The target is ketohydroxyglutarate aldolase from Pseudonocardiaceae.

Target sequence: MDKVVVSVADDSLSQLTAVVAALREAGLEVDDVLEALGMVTGSIAPEALGTLKDVPGVADVERQRVLRLPPS

Starting antibody Fv, numbered sequentially along each chain: VH: EVKLVESGGGLVKPGGSLKLSCAASGFTFEVYQMSWVRQTADKRLEWVASIDMFNKIGYSGSVKGRFTISRDIARNILYLQMSSLRSEDTAMYYCARRGFSGRALDYWGQGTLVTVSA VL: DVVVTQTPLSLPVSLGDQASISCRSSQSLLDSDGDTFLEWYLQKPGQSPKLLIYKASNRASGVPDRFSGSGSGTDFTLKISRVEAEDLGVYYCFQSLQVPYTFGGGTKLEIK

Predicted complex (target, then binder):
Amino acid sequence: MDKVVVSVADDSLSQLTAVVAALREAGLEVDDVLEALGMVTGSIAPEALGTLKDVPGVADVERQRVLRLPPS
Amino acid sequence: EVKLVESGGGLVKPGGSLKLSCAASGFTFEVYQMSWVRQTADKRLEWVASIDMFNKIGYSGSVKGRFTISRDIARNILYLQMSSLRSEDTAMYYCARRGFSGRALDYWGQGTLVTVSA
Amino acid sequence: DVVVTQTPLSLPVSLGDQASISCRSSQSLLDSDGDTFLEWYLQKPGQSPKLLIYKASNRASGVPDRFSGSGSGTDFTLKISRVEAEDLGVYYCFQSLQVPYTFGGGTKLEIK
């Protein structure tokens, strides 16, 4: 399982719940939904990583060793 | 198992109306783009309409203004309301799902036949 | 509208032959991310169409490796390295970049 950070496209942020549901359907095991940042963190099988990029509303997918939170 | 089953086809006179249904199971219906594709007797395929997870809708020019695509998420049903039917609308109507791998039509139903004849 | 043209319309073959089907689009099918939205479908007699190839060159799950897709921009090819009886039917290319989405006219693969 790879740890990933998924960035949601700006024009899809109003529908973040639907994008998260689609990410789960594509095989993402969601850890956190970072609404203020428009990001979703989780784990996915390496062979399914490419499908996350094709989910509607996804701007980018990054592999991550360490999750970084914004400064409070 | 992904399953798509169309129904509601039949014989109708020009100017008439029909409503097609596609019952979906085996996947999270609400997050997939769903499409209607039709096949005429000469075996040509034509994309008819699509509706995505955001309710963004597209129509082919040949049906725009006469057909309405919709979905019932609670019942997992895709619809095609057809009005002002013409003989050119005679076809086998397929329901198809647009998957996430390449956004391709990865599952199709068996089709339902619509015949528009005087 | 994007016009997609297939050649040939009919392709008679012997079992074991290589087969090649051409698909040409009136506009580039390359999107801004570098992906090419050209798909290939096979409809066997009495069946619904089934996905073979997506993004011009990727085989769908369960599709044998004797099927290969290639091309970019406007010119695309589907090749079958050794035709088997189960490969017979009508092949369609499909552009899914731009609404209205459009199919090619079909290529019937049949025994000569």

All structures and outcomes described here are computed predictions, and none has been measured.

## Mutant 1: VH Ser101 and VL Phe37

Leucine in place of both VH Ser101 (CDR-H3) and VL Phe37 (CDR-L1) is predicted to boost binding, and this mutant becomes the baseline. The serine only grazes target Thr51 and Asp54; the leucine does likewise and also brushes Gly50. VL position 37 has no stable contact either way. Neighbouring VH Phe100, however, gains packing against target Ala22 and Thr51. The loop may be better seated, though neither edit can be credited alone.

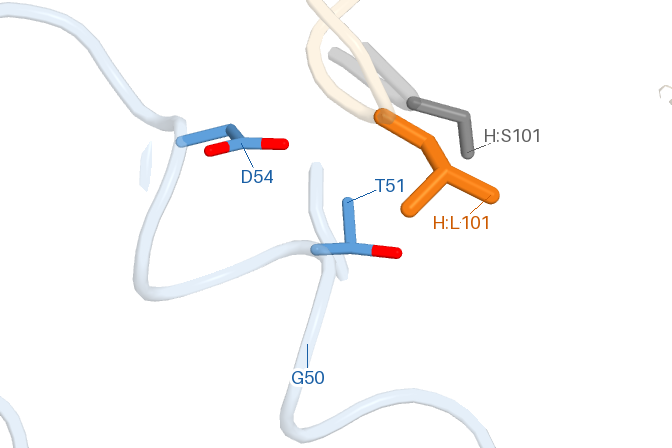
Leucine in place of VH Ser101 near target Gly50, Thr51 and Asp54, with the old side chain gray, the new one orange and target residues blue. The close-ups each come from a single predicted structure, whose polar contacts are dashed; the text follows the consensus of the predictions, so the two can differ.

## Mutant 2: VH Phe100 and Arg103

Tyrosine in place of VH Phe100, with lysine in place of VH Arg103, is predicted to diminish binding sharply. In the baseline, Phe100 lies against target Ala22, Glu25, Ala26, Thr51, Val55 and Pro56, while Arg103 rests on Asp54 and hydrogen-bonds to its backbone. The mutant has no reliable placement. A hydroxyl may suit the largely nonpolar patch poorly, but the lysine could equally be responsible.

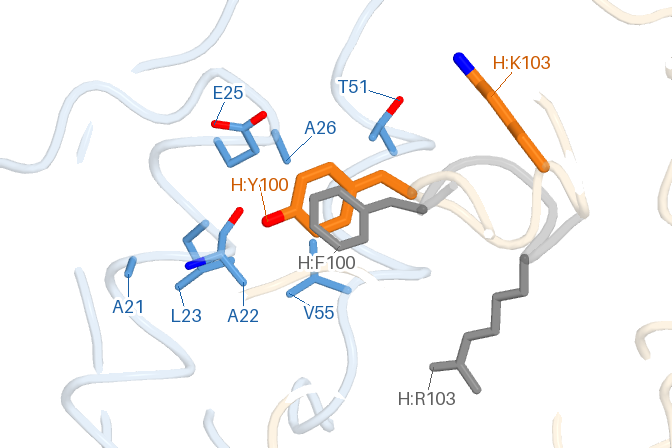
Tyrosine and lysine in place of VH Phe100 and Arg103, overlaid on the baseline pose near target Ala22, Glu25, Ala26, Thr51 and Val55.

## Mutant 3: VH Arg103

With leucine in place of VH Arg103 alone, predicted binding falls steeply, and no dependable complex emerges. Leucine has neither a positive charge to complement target Asp54 nor a side-chain donor for its backbone, which plausibly explains the loss.

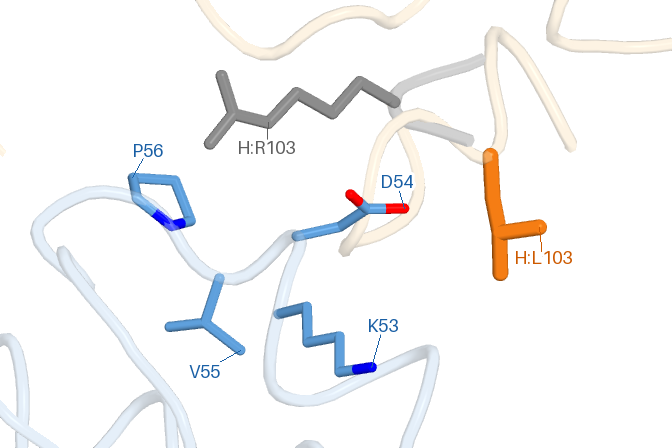
Leucine in place of VH Arg103, overlaid on the baseline pose near target Lys53, Asp54, Val55 and Pro56.

## Mutant 4: VH Thr28

Serine in place of VH Thr28, in CDR-H1, leaves predicted binding about level, so threonine stays. Both residues touch the helical target residue Glu25 and hydrogen-bond to it through backbone and side chain. The threonine methyl group appears dispensable.

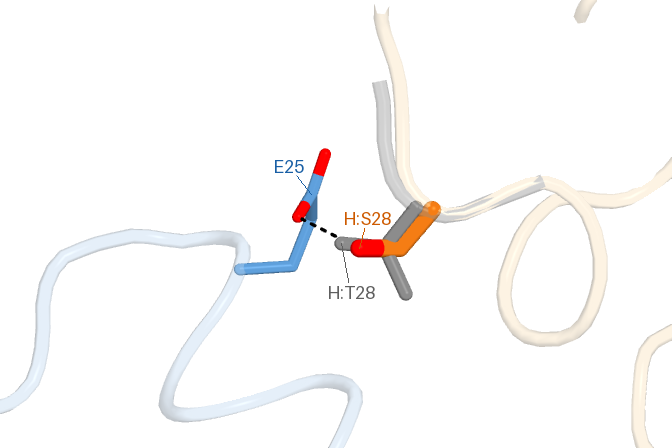
Serine in place of VH Thr28, beside target Glu25.

## Mutant 5: VH Phe54

Lysine in place of VH Phe54, in CDR-H2, is predicted to diminish binding greatly. The phenyl ring covers target Gln15, Val19 and Pro56, whereas the mutant cannot be positioned with confidence. A flexible, charged side chain is probably a poor substitute on this mostly hydrophobic surface.

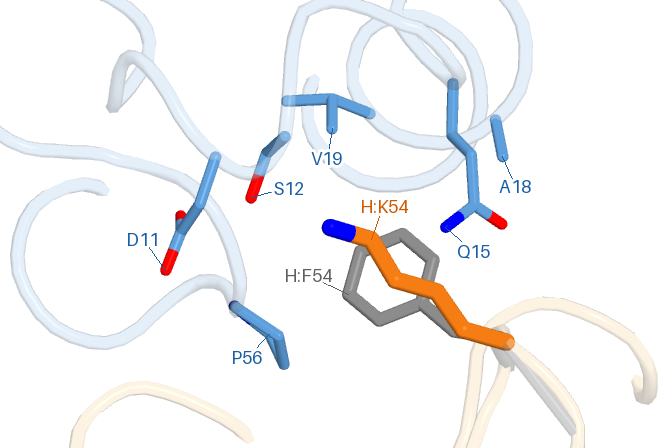
Lysine in place of VH Phe54, overlaid on the baseline pose near target Gln15, Ala18, Val19 and Pro56.

## Mutant 6: VH Gly102 and Arg103

A large drop in predicted binding follows from proline in place of VH Gly102 and tyrosine in place of VH Arg103. Proline, which has no amide hydrogen, loses the glycine's backbone hydrogen bond to target Asp54. Tyrosine still leans on Asp54 but lacks the arginine's bond.

The effects spread: VH Thr28 loses its backbone bond to target Glu25, and VH Phe100 leaves target Ala22 and Thr51. New packing, of VH Phe54 on target Gly57 and VH Leu101 on target Ala48 and Thr51, evidently does not compensate.

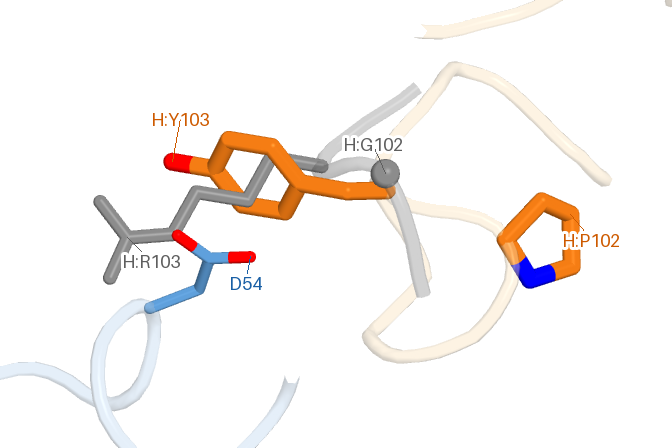
Proline and tyrosine in place of VH Gly102 and Arg103 near target Asp54, with the old binder overlaid on the new pose.

## Mutant 7: VH Tyr32 and Gly102

Proline in place of VH Tyr32 (CDR-H1), together with serine in place of VH Gly102, is predicted to diminish binding severely. The mutant's placement is uncertain. Proline cannot reproduce the tyrosine's hydrogen bond and packing with target Glu25, and serine may disturb the backbone that bonds to target Asp54. Their separate effects are unknown.

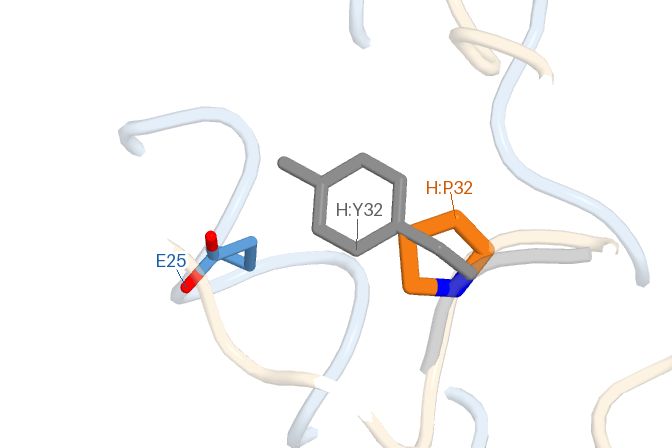
Proline in place of VH Tyr32, overlaid on the baseline pose beside target Glu25.

## Mutant 8: VH Arg103

Histidine in place of VH Arg103 brings a heavy loss of predicted binding, with no trustworthy pose. Although histidine can donate hydrogen bonds, it is shorter and mostly uncharged, so it may not engage target Asp54 as arginine does.

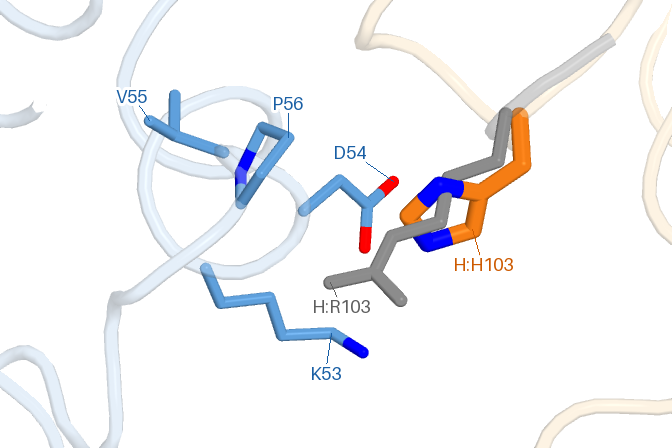
Histidine in place of VH Arg103, near target Lys53, Asp54, Val55 and Pro56.

## Mutant 9: VH Met53

Leucine in place of VH Met53, in CDR-H2, is predicted to boost binding and joins the edits of Mutant 1 in a new baseline. Methionine touches target Ala18, Ala22 and Pro56. Leucine gives up Ala22 but keeps the others, and adjacent VH Phe54 now reaches target Ala18 too. The more compact, less flexible side chain may let the pair settle better against the helix.

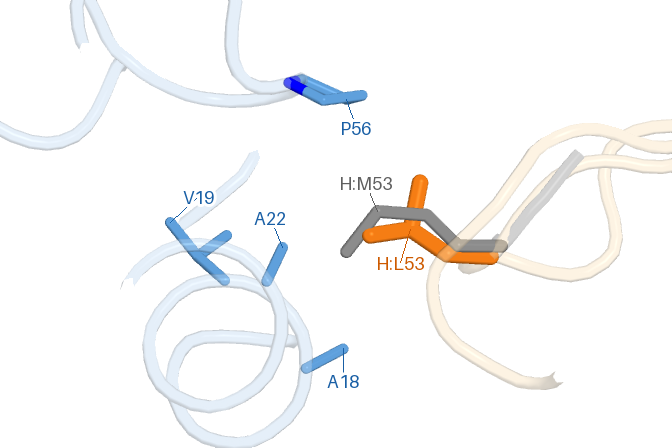
Leucine in place of VH Met53, near target Ala18, Val19, Ala22 and Pro56.

## Mutant 10: VH Phe54 and Phe100

Tyrosine in place of VH Phe54 and tryptophan in place of VH Phe100 are together predicted to diminish binding drastically. The baseline rings cover nonpolar surface on a target helix and both touch target Pro56; the mutant finds no convincing fit. Aromatic character alone seems insufficient, perhaps because of added bulk or polarity at either site.

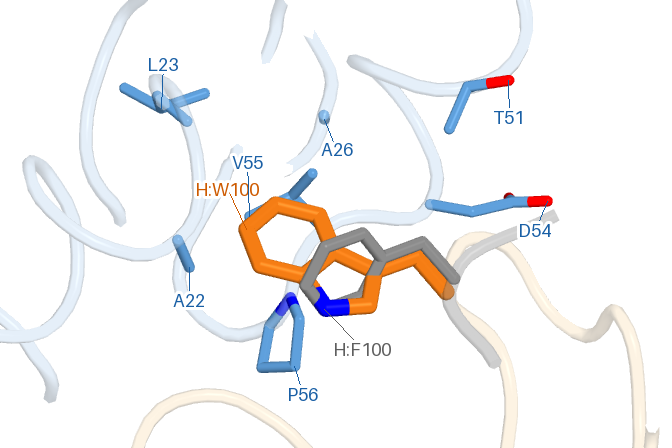
Tryptophan in place of VH Phe100, overlaid on the baseline pose near target Ala22, Ala26, Thr51, Val55 and Pro56.

## Mutant 11: VH Phe100 and Gly102

With histidine in place of both VH Phe100 and Gly102, predicted binding is far weaker. The antibody docks differently: VH His100 meets target Leu67 instead of the phenylalanine's patch, and VH His102 makes no lasting contact where glycine bonded to target Asp54. The original arrangement may depend on the nonpolar ring, the glycine or both.

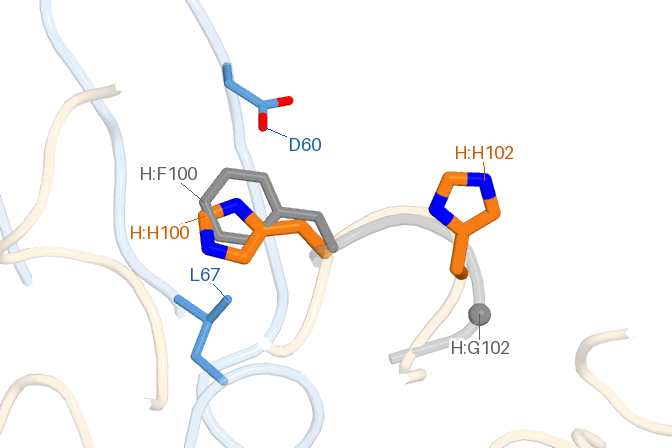
Histidine in place of VH Phe100 and Gly102 near target Asp60 and Leu67, with the old binder overlaid on the new pose.

## Mutant 12: VH Arg103

Lysine in place of VH Arg103, now on its own, is predicted to diminish binding markedly and yields no reliable pose. In this baseline the arginine only skims target Asp54, so its contacts do not explain the size of the loss. Positive charge is apparently not enough, and the guanidinium group's shape or hydrogen bonding may matter.

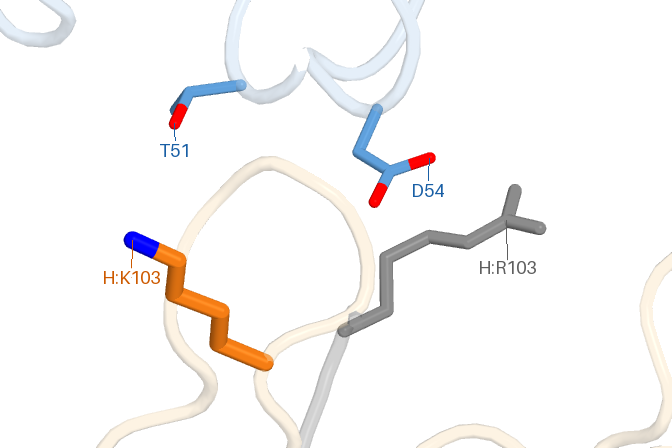
Lysine in place of VH Arg103, overlaid on the baseline pose near target Thr51 and Asp54.

## Mutant 13: VH Tyr32 and Gly102

Asparagine in place of VH Tyr32, with phenylalanine in place of VH Gly102, cuts predicted binding deeply. No confident docking remains. Asparagine may be too short to reach target Glu25 as tyrosine does, and a ring at position 102 may crowd the backbone bond to target Asp54. Either could suffice.

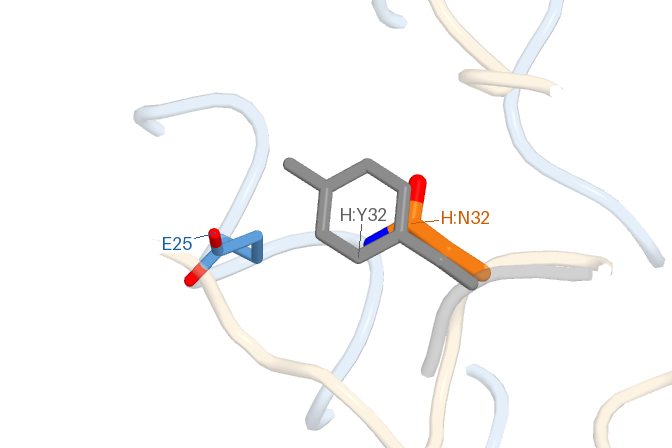
Asparagine in place of VH Tyr32, overlaid on the baseline pose beside target Glu25.

## Mutant 14: VH Thr28

Predicted binding is essentially unchanged by valine in place of VH Thr28, and the baseline stands. Valine loses the side-chain hydrogen bond to target Glu25 but retains the backbone bond and packing. Like the methyl group, the hydroxyl seems optional.

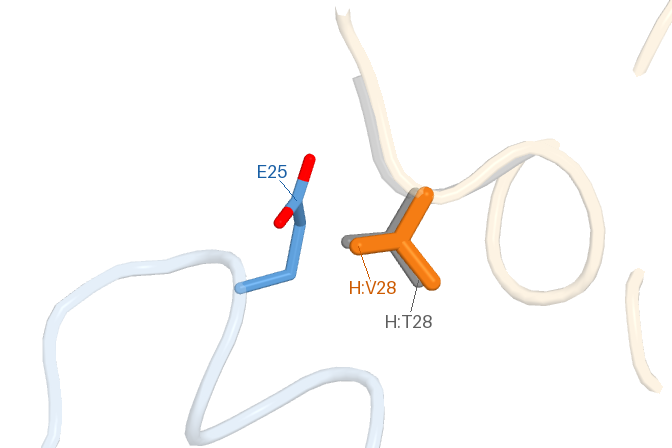
Valine in place of VH Thr28, beside target Glu25.

## Mutant 15: VH Thr28 and Leu53

Isoleucine in place of VH Thr28 and proline in place of VH Leu53 are predicted to diminish binding greatly, leaving the pose unresolved. Because position 28 accepts valine beside target Glu25, proline is the likelier cause, although this is untested. It could distort CDR-H2 and forfeit the leucine's packing on target Ala18 and Pro56.

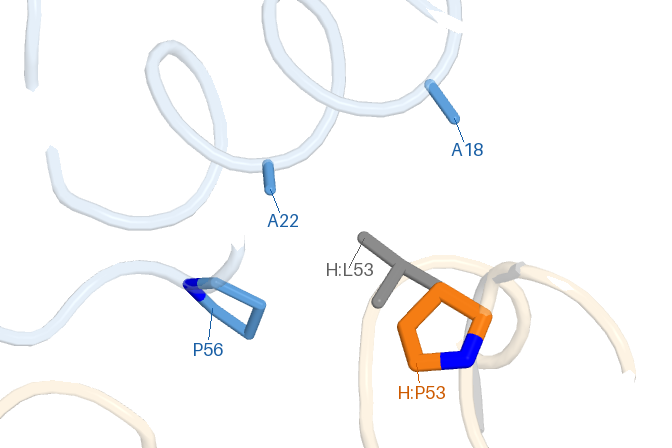
Proline in place of VH Leu53, overlaid on the baseline pose near target Ala18, Ala22 and Pro56.

## Mutant 16: VL Asp33 and Val99

Asparagine in place of VL Asp33 (CDR-L1) and glutamine in place of VL Val99 (CDR-L3) are predicted to boost binding, and both enter the baseline. Neither position holds a stable target contact before or after, so contacts do not explain the gain. Removing a negative charge might ease repulsion from the acidic target, but the edits are not tested separately.

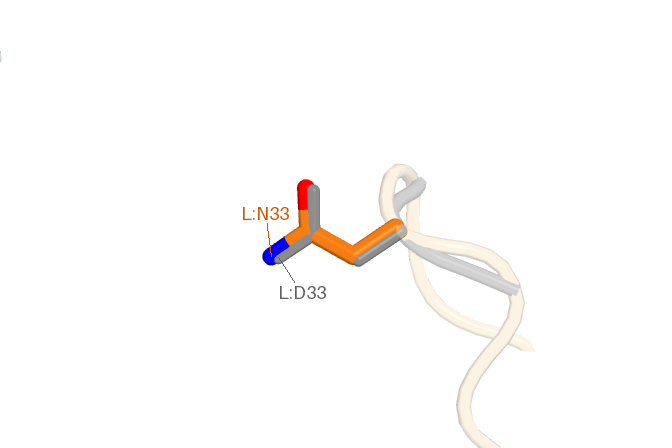
Asparagine in place of VL Asp33, with no target residue near enough to be drawn.

## The resulting design

Mutant 16 is the best overall, with a confidently modelled interface and far stronger predicted binding than the start. It carries VH Leu53 and Leu101, and VL Asn33, Leu37 and Gln99.

Final sequence: VH: EVKLVESGGGLVKPGGSLKLSCAASGFTFEVYQMSWVRQTADKRLEWVASIDLFNKIGYSGSVKGRFTISRDIARNILYLQMSSLRSEDTAMYYCARRGFLGRALDYWGQGTLVTVSA VL: DVVVTQTPLSLPVSLGDQASISCRSSQSLLDSNGDTLLEWYLQKPGQSPKLLIYKASNRASGVPDRFSGSGSGTDFTLKISRVEAEDLGVYYCFQSLQQPYTFGGGTKLEIK

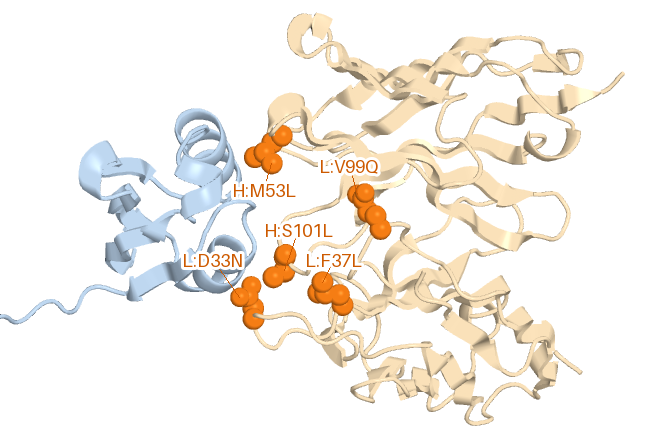
The final complex, with the target pale blue, the binder pale orange and side chains that differ from the start as orange spheres.

## What the target wants

The predictions favor nonpolar cover for the target surface formed by helical Ala18, Val19, Ala22 and Ala26 and loop residues Val55 and Pro56. Phenylalanine at VH 54 and 100 provides it, with leucine preferred to methionine at VH 53.

Two acidic target residues supply polar anchors. Glu25 is met by VH Tyr32, Val31 and the backbone of position 28, where threonine, serine and valine serve about equally. Asp54 bonds to VH Gly102 and Arg103 and forms a salt bridge with VL Lys55, although the like charge of VL Asp35 remains nearby.

The clearest things to avoid are replacing VH Arg103, even with lysine, and putting lysine at VH 54. Changes to VH Tyr32, Phe100 and Gly102, and proline at VH 53, also fare badly, but only paired edits support those cautions. The predicted gains come from keeping these anchors and adjusting the residues around them.